Researcher: A tyrosine sits partway along a helix, among small and charged neighbours and near a short strand. That is the site on our target, a DUF1902 domain-containing protein from Candidatus Kaiserbacteria, and the binder is an antibody Fv.

The target sequence is: MNTFEKGTVKILLYKDTESGVWYGSALEFNLTVDGDDREVVFLELSRAIKDYIVSAREIGSAALLNQEADPDLLALWYAHSENRALATPSPYTPYLAGTESIAHG

The starting design is: VH: EVQLVESGGGLVQPGGSLRLSCAASGYTFSIFYTHWVRQAPGKGLEWVGYNRVYGSTINYNEKFKGRFTISSDKSKNTAYLQMNSLRAEDTAVYYCSRSFLEILPQYWGQGTLVTVSS VL: DIQMTQSPSSLSASVGDRVTITCRASQAIDDELAWYQQKPGKAPKLLIYSASSLFTGVPSRFSGSGSGTDFTLTISSLQPEDFATYYCQELKSLPWTFGQGTKVEIK

This is the structural model for those sequences.
Amino acid sequence: MNTFEKGTVKILLYKDTESGVWYGSALEFNLTVDGDDREVVFLELSRAIKDYIVSAREIGSAALLNQEADPDLLALWYAHSENRALATPSPYTPYLAGTESIAHG
Amino acid sequence: EVQLVESGGGLVQPGGSLRLSCAASGYTFSIFYTHWVRQAPGKGLEWVGYNRVYGSTINYNEKFKGRFTISSDKSKNTAYLQMNSLRAEDTAVYYCSRSFLEILPQYWGQGTLVTVSS
Amino acid sequence: DIQMTQSPSSLSASVGDRVTITCRASQAIDDELAWYQQKPGKAPKLLIYSASSLFTGVPSRFSGSGSGTDFTLTISSLQPEDFATYYCQELKSLPWTFGQGTKVEIK
């Protein structure tokens, strides 16, 4: 369980295979940013995570840090991080599956 | 710091149009809701609508649907309120406000005055 | 639409007084109510959300209570900076409506 002061969130950087648009998601926050440049999207996601944590703290809702993740994105995260094929096709091509610490603020 | 600055208000005749802007800074614009709320002189607050870039989410107070259009430009970190077919009762200070959830406008701009008068 | 009725419309009070403002919803809204403070020429500021939760940085002399249809904002010891207009807002269903406001004036 994440708190305002510690924990982790799964991050996924991925591309819509058809449109070519890049996405960055923080899975337990159900937070997504998008853009045309992979590196810009990654930096925007990092900033968005920080803003999200600050806002959740302001309204005192730890539940917003512990949401049920989108099951399709979660499957993509595990498949990519474990170098496994998905059981069903995804419209997204993963690039990075990792975690971010909540403690950094 | 979180800042919202409204602009585009002014004097307009009945039946006219205006586009208000809400320039945002100090936060990740695309993941927060931007609300429009108005206040007629000497009166209370009235919610107009909101949008958020993420998820392409827009909702309106039904009172204004069809005359007012909410949009945004992510590249400029700016939300817009297009007001058409303006009437005298639309005279108000128009605020934009940021909220984390689709409820609870938390951070507000200072407002821009729209006066609809012949 | 949900109608929000505030009482009183205005009141006069002295520094140090306990001030109570009420808000009634036309139908049940659980605890989905916020309170705002607005000073002349300024934008509203959020004070209370979820009926009783203090927003960050709000002084502890402000408190909120109630659920369902009847809600109360209390200022336990009025300070000079608290002379303002106070609004409630329901957050249960669109369009989110505000009460008409309660002006707190210096006696």

Modeller: Numbering runs sequentially along each chain, and I mark binder residues VH or VL. Every structure and outcome here is computed, with each verdict resting on a predicted interface and no assay. Each mutant is compared with the parent sequence, the best design up to that point.

Researcher: What happens with VH Y54->Q, in CDR-H2?

Modeller: The starting design has no reliable placement on the target, so the tyrosine has no contacts to describe. With glutamine, the modelled interaction gets much stronger, and this mutant becomes the parent sequence. VH Q54 hydrogen bonds to the backbone of target N30 and T32 and rests against L31. Its amide can both donate and accept hydrogen bonds, which probably suits the strand's exposed backbone better than a bulky ring does.

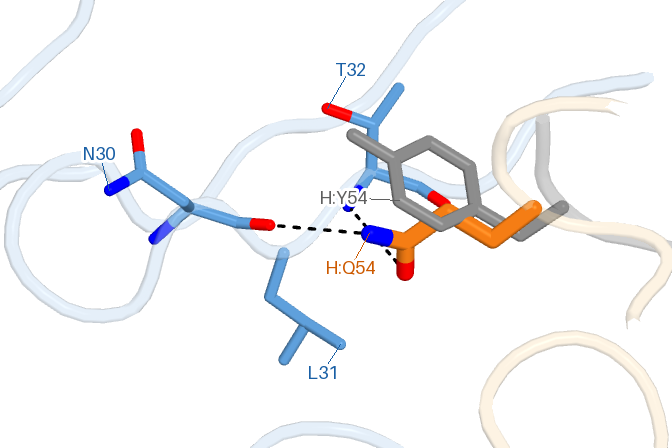
VH Y54->Q beside target N30, L31 and T32, with the old side chain gray, the new one orange and target residues blue. These views use one predicted model apiece and draw its polar contacts as dashes; the text goes by what most predictions agree on, which may be fewer bonds.

Researcher: And VH E102->L, in CDR-H3?

Modeller: The glutamate has no consistent contact with the target. Replacing it makes the modelled interaction much weaker, so it stays. Leucine finds no steady partner either, leaving the loss unexplained by contacts. Perhaps the charged residue helps the loop hold its shape.

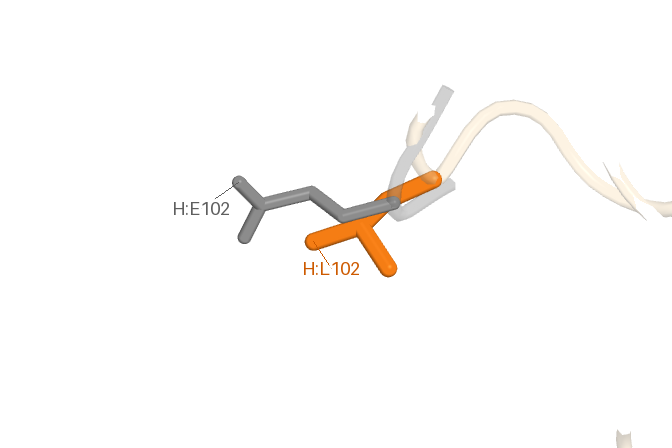
VH E102->L, with no target residue near enough to draw.

Researcher: What about VH G26->R, in CDR-H1?

Modeller: That glycine only grazes target R47. The modelled interaction is far weaker with arginine, and the Fv no longer settles into a dependable pose. Putting a positive charge near R47 may be unfavorable, or the loop may need a backbone shape that glycine adopts easily.

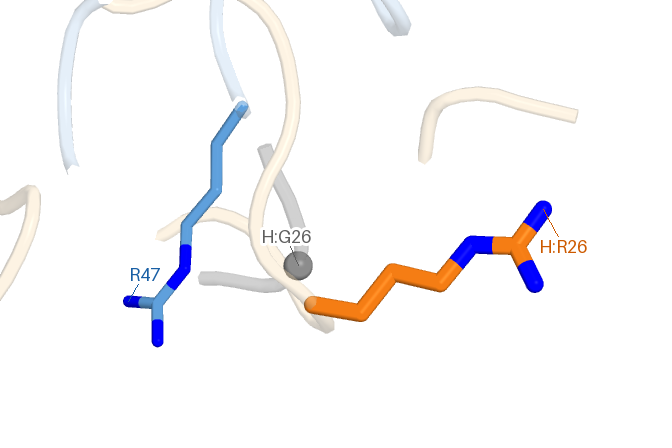
VH G26->R near target R47.

Researcher: How does VH L101->E fare, in CDR-H3?

Modeller: The leucine lies against target I59 and L64. This mutation weakens the modelled interaction. Glutamate keeps L64 but loses I59, and a new contact between VH Y107 and target E58 does not make up the difference. Two hydrophobic side chains are likely poor company for a carboxylate, so leucine remains.

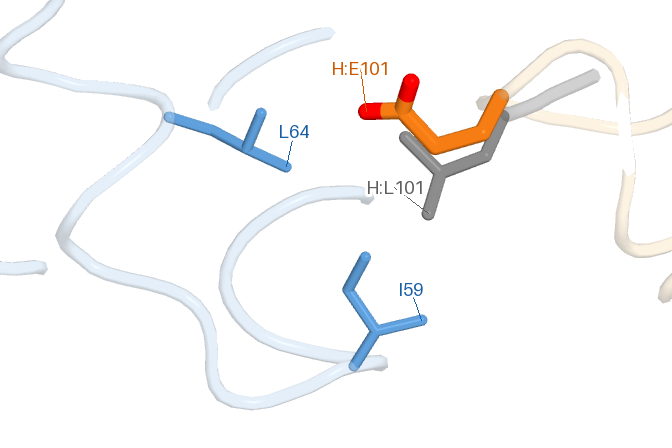
VH L101->E with target I59 and L64.

Researcher: What does VH Y27->V do, in CDR-H1?

Modeller: The tyrosine hydrogen bonds to target R47 through its own backbone. With valine the modelled interaction weakens sharply, and the placement becomes uncertain. Valine has the same backbone atoms, so that bond alone cannot explain it. The ring may support the loop's conformation.

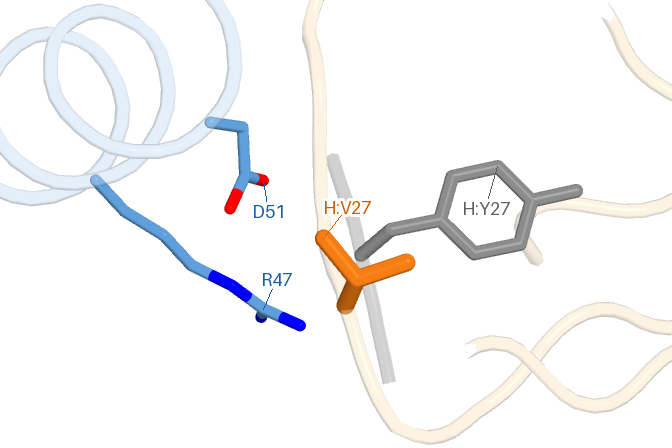
VH Y27->V, overlaid on the parent's pose, with target R47 and D51.

Researcher: And VH F100->L, in CDR-H3?

Modeller: Phenylalanine spreads across target Y52, S55, A56, I59 and L64. Leucine makes the modelled interaction stronger and joins VH Q54 in the parent sequence. It touches only Y52, S55 and A56, so the gain comes despite a narrower reach. A smaller hydrophobic side chain may seat more comfortably on the helix, with VH L101 available to cover I59 and L64.

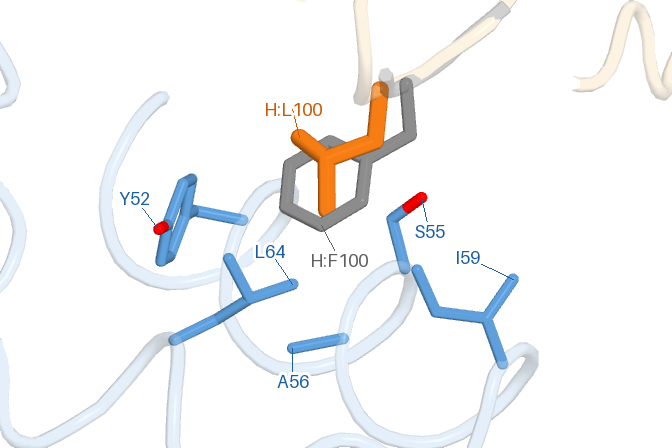
VH F100->L among target Y52, S55, A56, I59 and L64.

Researcher: Does the same kind of change suit CDR-H1, with VH F32->V?

Modeller: This ring sits against target D51 and S55. The modelled interaction comes out much weaker, with no trustworthy pose, and phenylalanine is kept. Valine is probably too short to cover that stretch of helix.

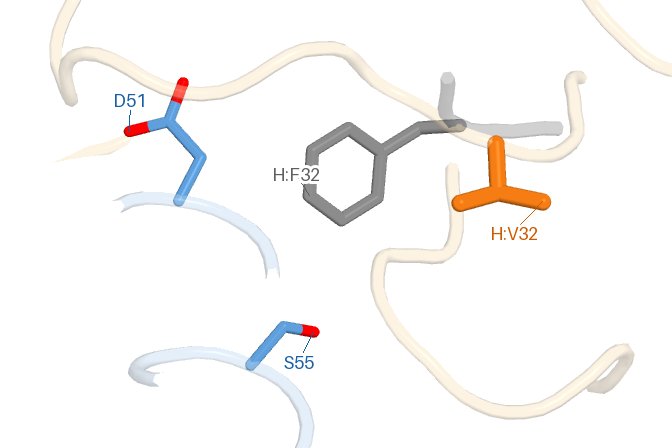
VH F32->V, overlaid on the parent's pose, with target D51 and S55.

Researcher: What about VH Q54->H?

Modeller: Glutamine bonds to the backbone of target N30 and T32 while touching L31 and T32. Histidine leaves the modelled interaction far weaker. It retains the bond and packing at T32 but loses N30 and L31, although VH L100 picks up target I59. As with tyrosine, a rigid ring seems unable to match the flexible amide's reach along the strand.

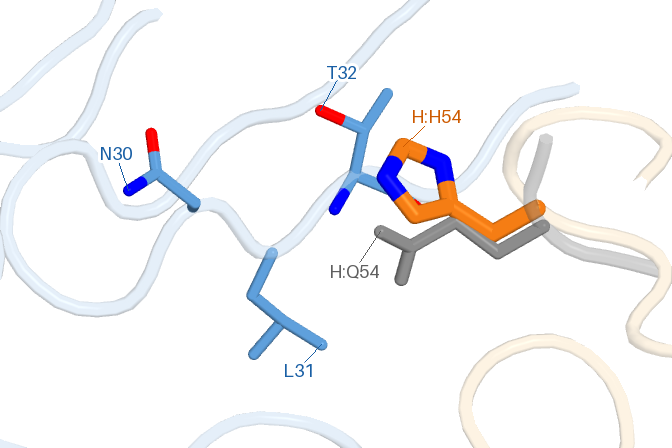
VH Q54->H beside target N30, L31 and T32.

Researcher: And VH F32->Q?

Modeller: The parent's phenylalanine still covers target D51 and S55. Here the modelled interaction gets much weaker, and the Fv cannot be placed with confidence. Neither a small hydrophobic residue nor a longer polar one replaces the ring, which suggests its broad, flat surface matters even against polar partners.

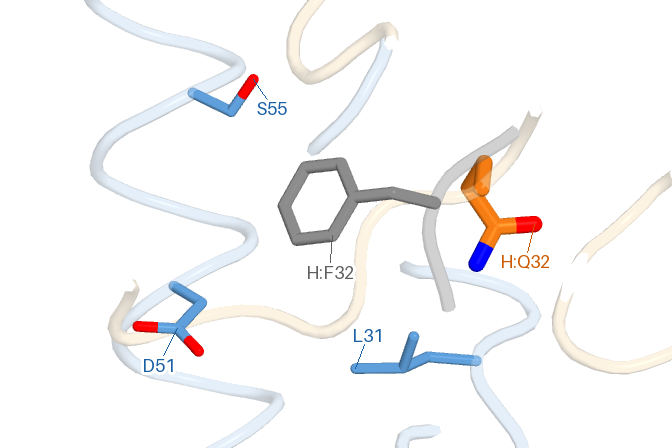
VH F32->Q, overlaid on the parent's pose, with target L31, D51 and S55.

Researcher: What comes of VH L100->S?

Modeller: Leucine rests on target Y52, S55 and A56. The change greatly weakens the modelled interaction. Serine touches only I59, while VH L101 shifts from I59 toward Y52 and S55. VH R98 gains a salt bridge with target E58, but VH Q54 loses target L31 and VL F55 loses E58. Serine likely leaves a gap, and the interface rearranges around it.

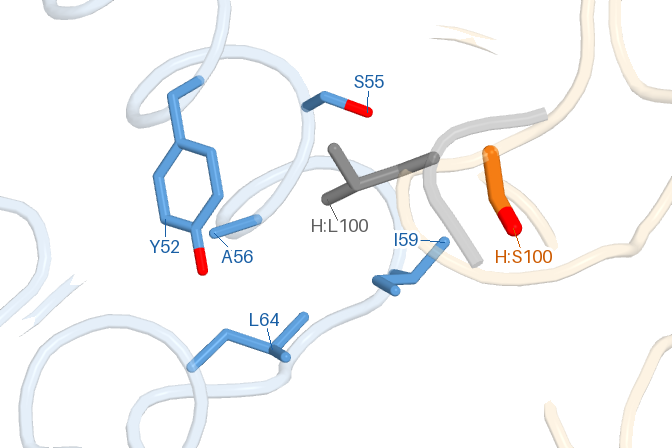
VH L100->S among target Y52, S55, A56, I59 and L64.

Researcher: How about VH R98->K, at the base of CDR-H3?

Modeller: The arginine just brushes target S55 and E58. A weaker modelled interaction follows, so arginine stays. Lysine keeps the charge but has no lasting target contact. Arginine's longer reach or its support of the loop may matter, though such faint contacts cannot settle that.

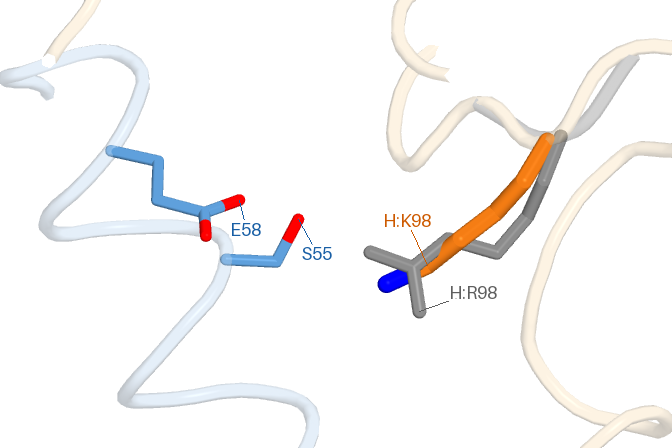
VH R98->K near target S55 and E58.

Researcher: And VH I103->K, also in CDR-H3?

Modeller: The isoleucine makes no steady contact with the target. The modelled interaction strengthens, and lysine enters the parent sequence. It has no stable target partner either, but over in CDR-H1, VH T28 gains a hydrogen bond to the backbone of target A48. The effect looks indirect, and the contacts do not show how it arises.

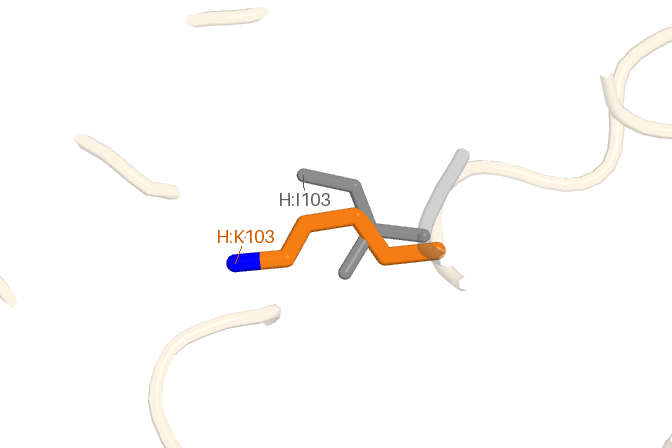
VH I103->K, with no target residue close enough to show.

Researcher: What happens with VH L100->Y?

Modeller: In the current parent, leucine still meets target Y52, S55 and A56. Tyrosine makes the modelled interaction far weaker, and no reliable pose remains. The ring and its hydroxyl may demand more room, or a more polar setting, than this spot offers.

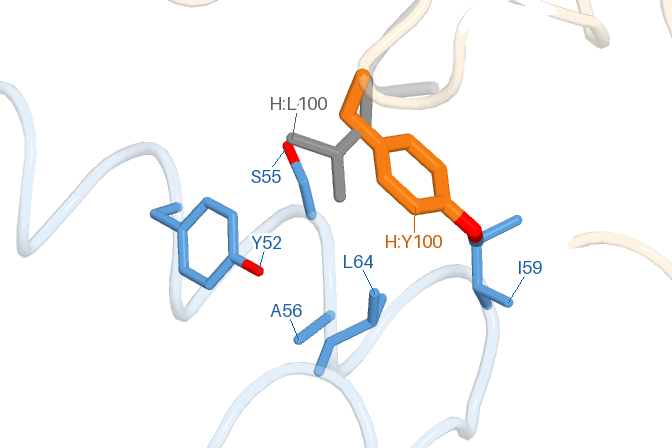
VH L100->Y, overlaid on the parent's pose, with target Y52, S55, A56, I59 and L64.

Researcher: What about VL F55->Y, in CDR-L2?

Modeller: The phenylalanine leans on target E58. The modelled interaction is essentially unchanged, and the parent sequence stands. Tyrosine keeps that contact, adds a hydrogen bond to E58 and reaches I59, but VH K74 loses its salt bridge with target E44. The gains and the loss may offset each other.

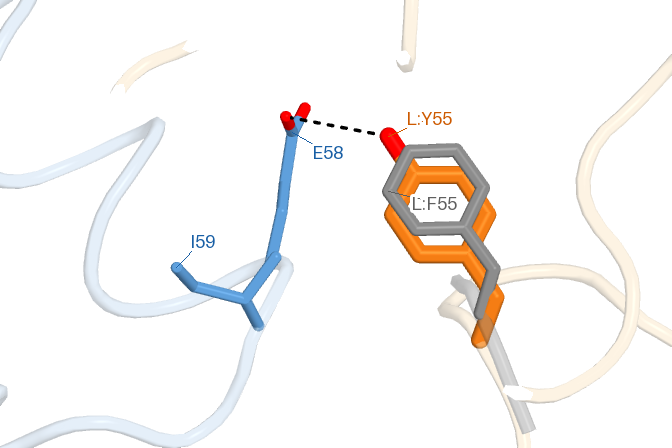
VL F55->Y with target E58 and I59.

Researcher: And VH L100->F, now that VH K103 is present?

Modeller: Leucine's partners are target Y52, S55 and A56. Restoring phenylalanine gives a weaker modelled interaction. The ring again extends to I59 and L64, but VH T28 loses its bond to the target A48 backbone and VH I31 loses target Y52. The extra bulk probably nudges CDR-H1 out of place, which fits leucine being favored in both backgrounds.

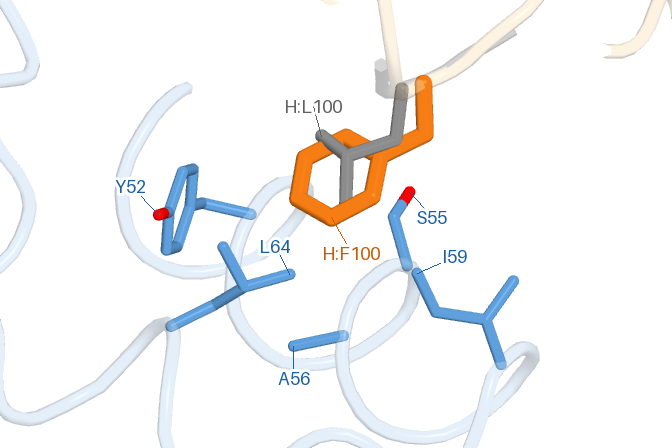
VH L100->F among target Y52, S55, A56, I59 and L64.

Researcher: Which design is best overall?

Modeller: The one carrying VH Y54->Q, VH F100->L and VH I103->K. Its modelled interaction is much stronger than the starting design's, and its interface is confidently predicted.

Its sequence is: VH: EVQLVESGGGLVQPGGSLRLSCAASGYTFSIFYTHWVRQAPGKGLEWVGYNRVQGSTINYNEKFKGRFTISSDKSKNTAYLQMNSLRAEDTAVYYCSRSLLEKLPQYWGQGTLVTVSS VL: DIQMTQSPSSLSASVGDRVTITCRASQAIDDELAWYQQKPGKAPKLLIYSASSLFTGVPSRFSGSGSGTDFTLTISSLQPEDFATYYCQELKSLPWTFGQGTKVEIK

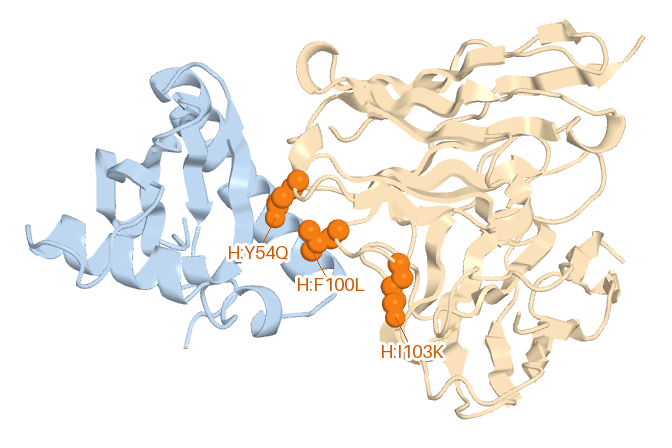
The whole final complex, with the target pale blue, the binder pale orange and side chains that differ from the start as orange spheres.

Researcher: So what does this target want from a binder?

Modeller: The predictions favor a flexible amide at VH 54 for the backbone of target N30 and T32. Along the helix, they favor phenylalanine at VH 32 over D51 and S55, a medium hydrophobic side chain at VH 100 against Y52, S55 and A56, and another at VH 101 against I59 and L64.

Around that core, VH T28 bonds to target A48 and D51, VH I31 touches L31, A48 and Y52, and VH K74 forms salt bridges with D34 and E44. Target E58 meets VH Y107, VL F55 and VL T56, while VL Y49 bonds to the I59 backbone. Of these binder positions, only VL 55 is varied, and it tolerates either ring tried.

The predictions also favor VH G26, Y27, R98, E102 and K103, despite little or no side-chain contact with the target. They argue against rings at VH 54, valine or glutamine at VH 32, a tiny or aromatic residue at VH 100, and a negative charge at VH 101.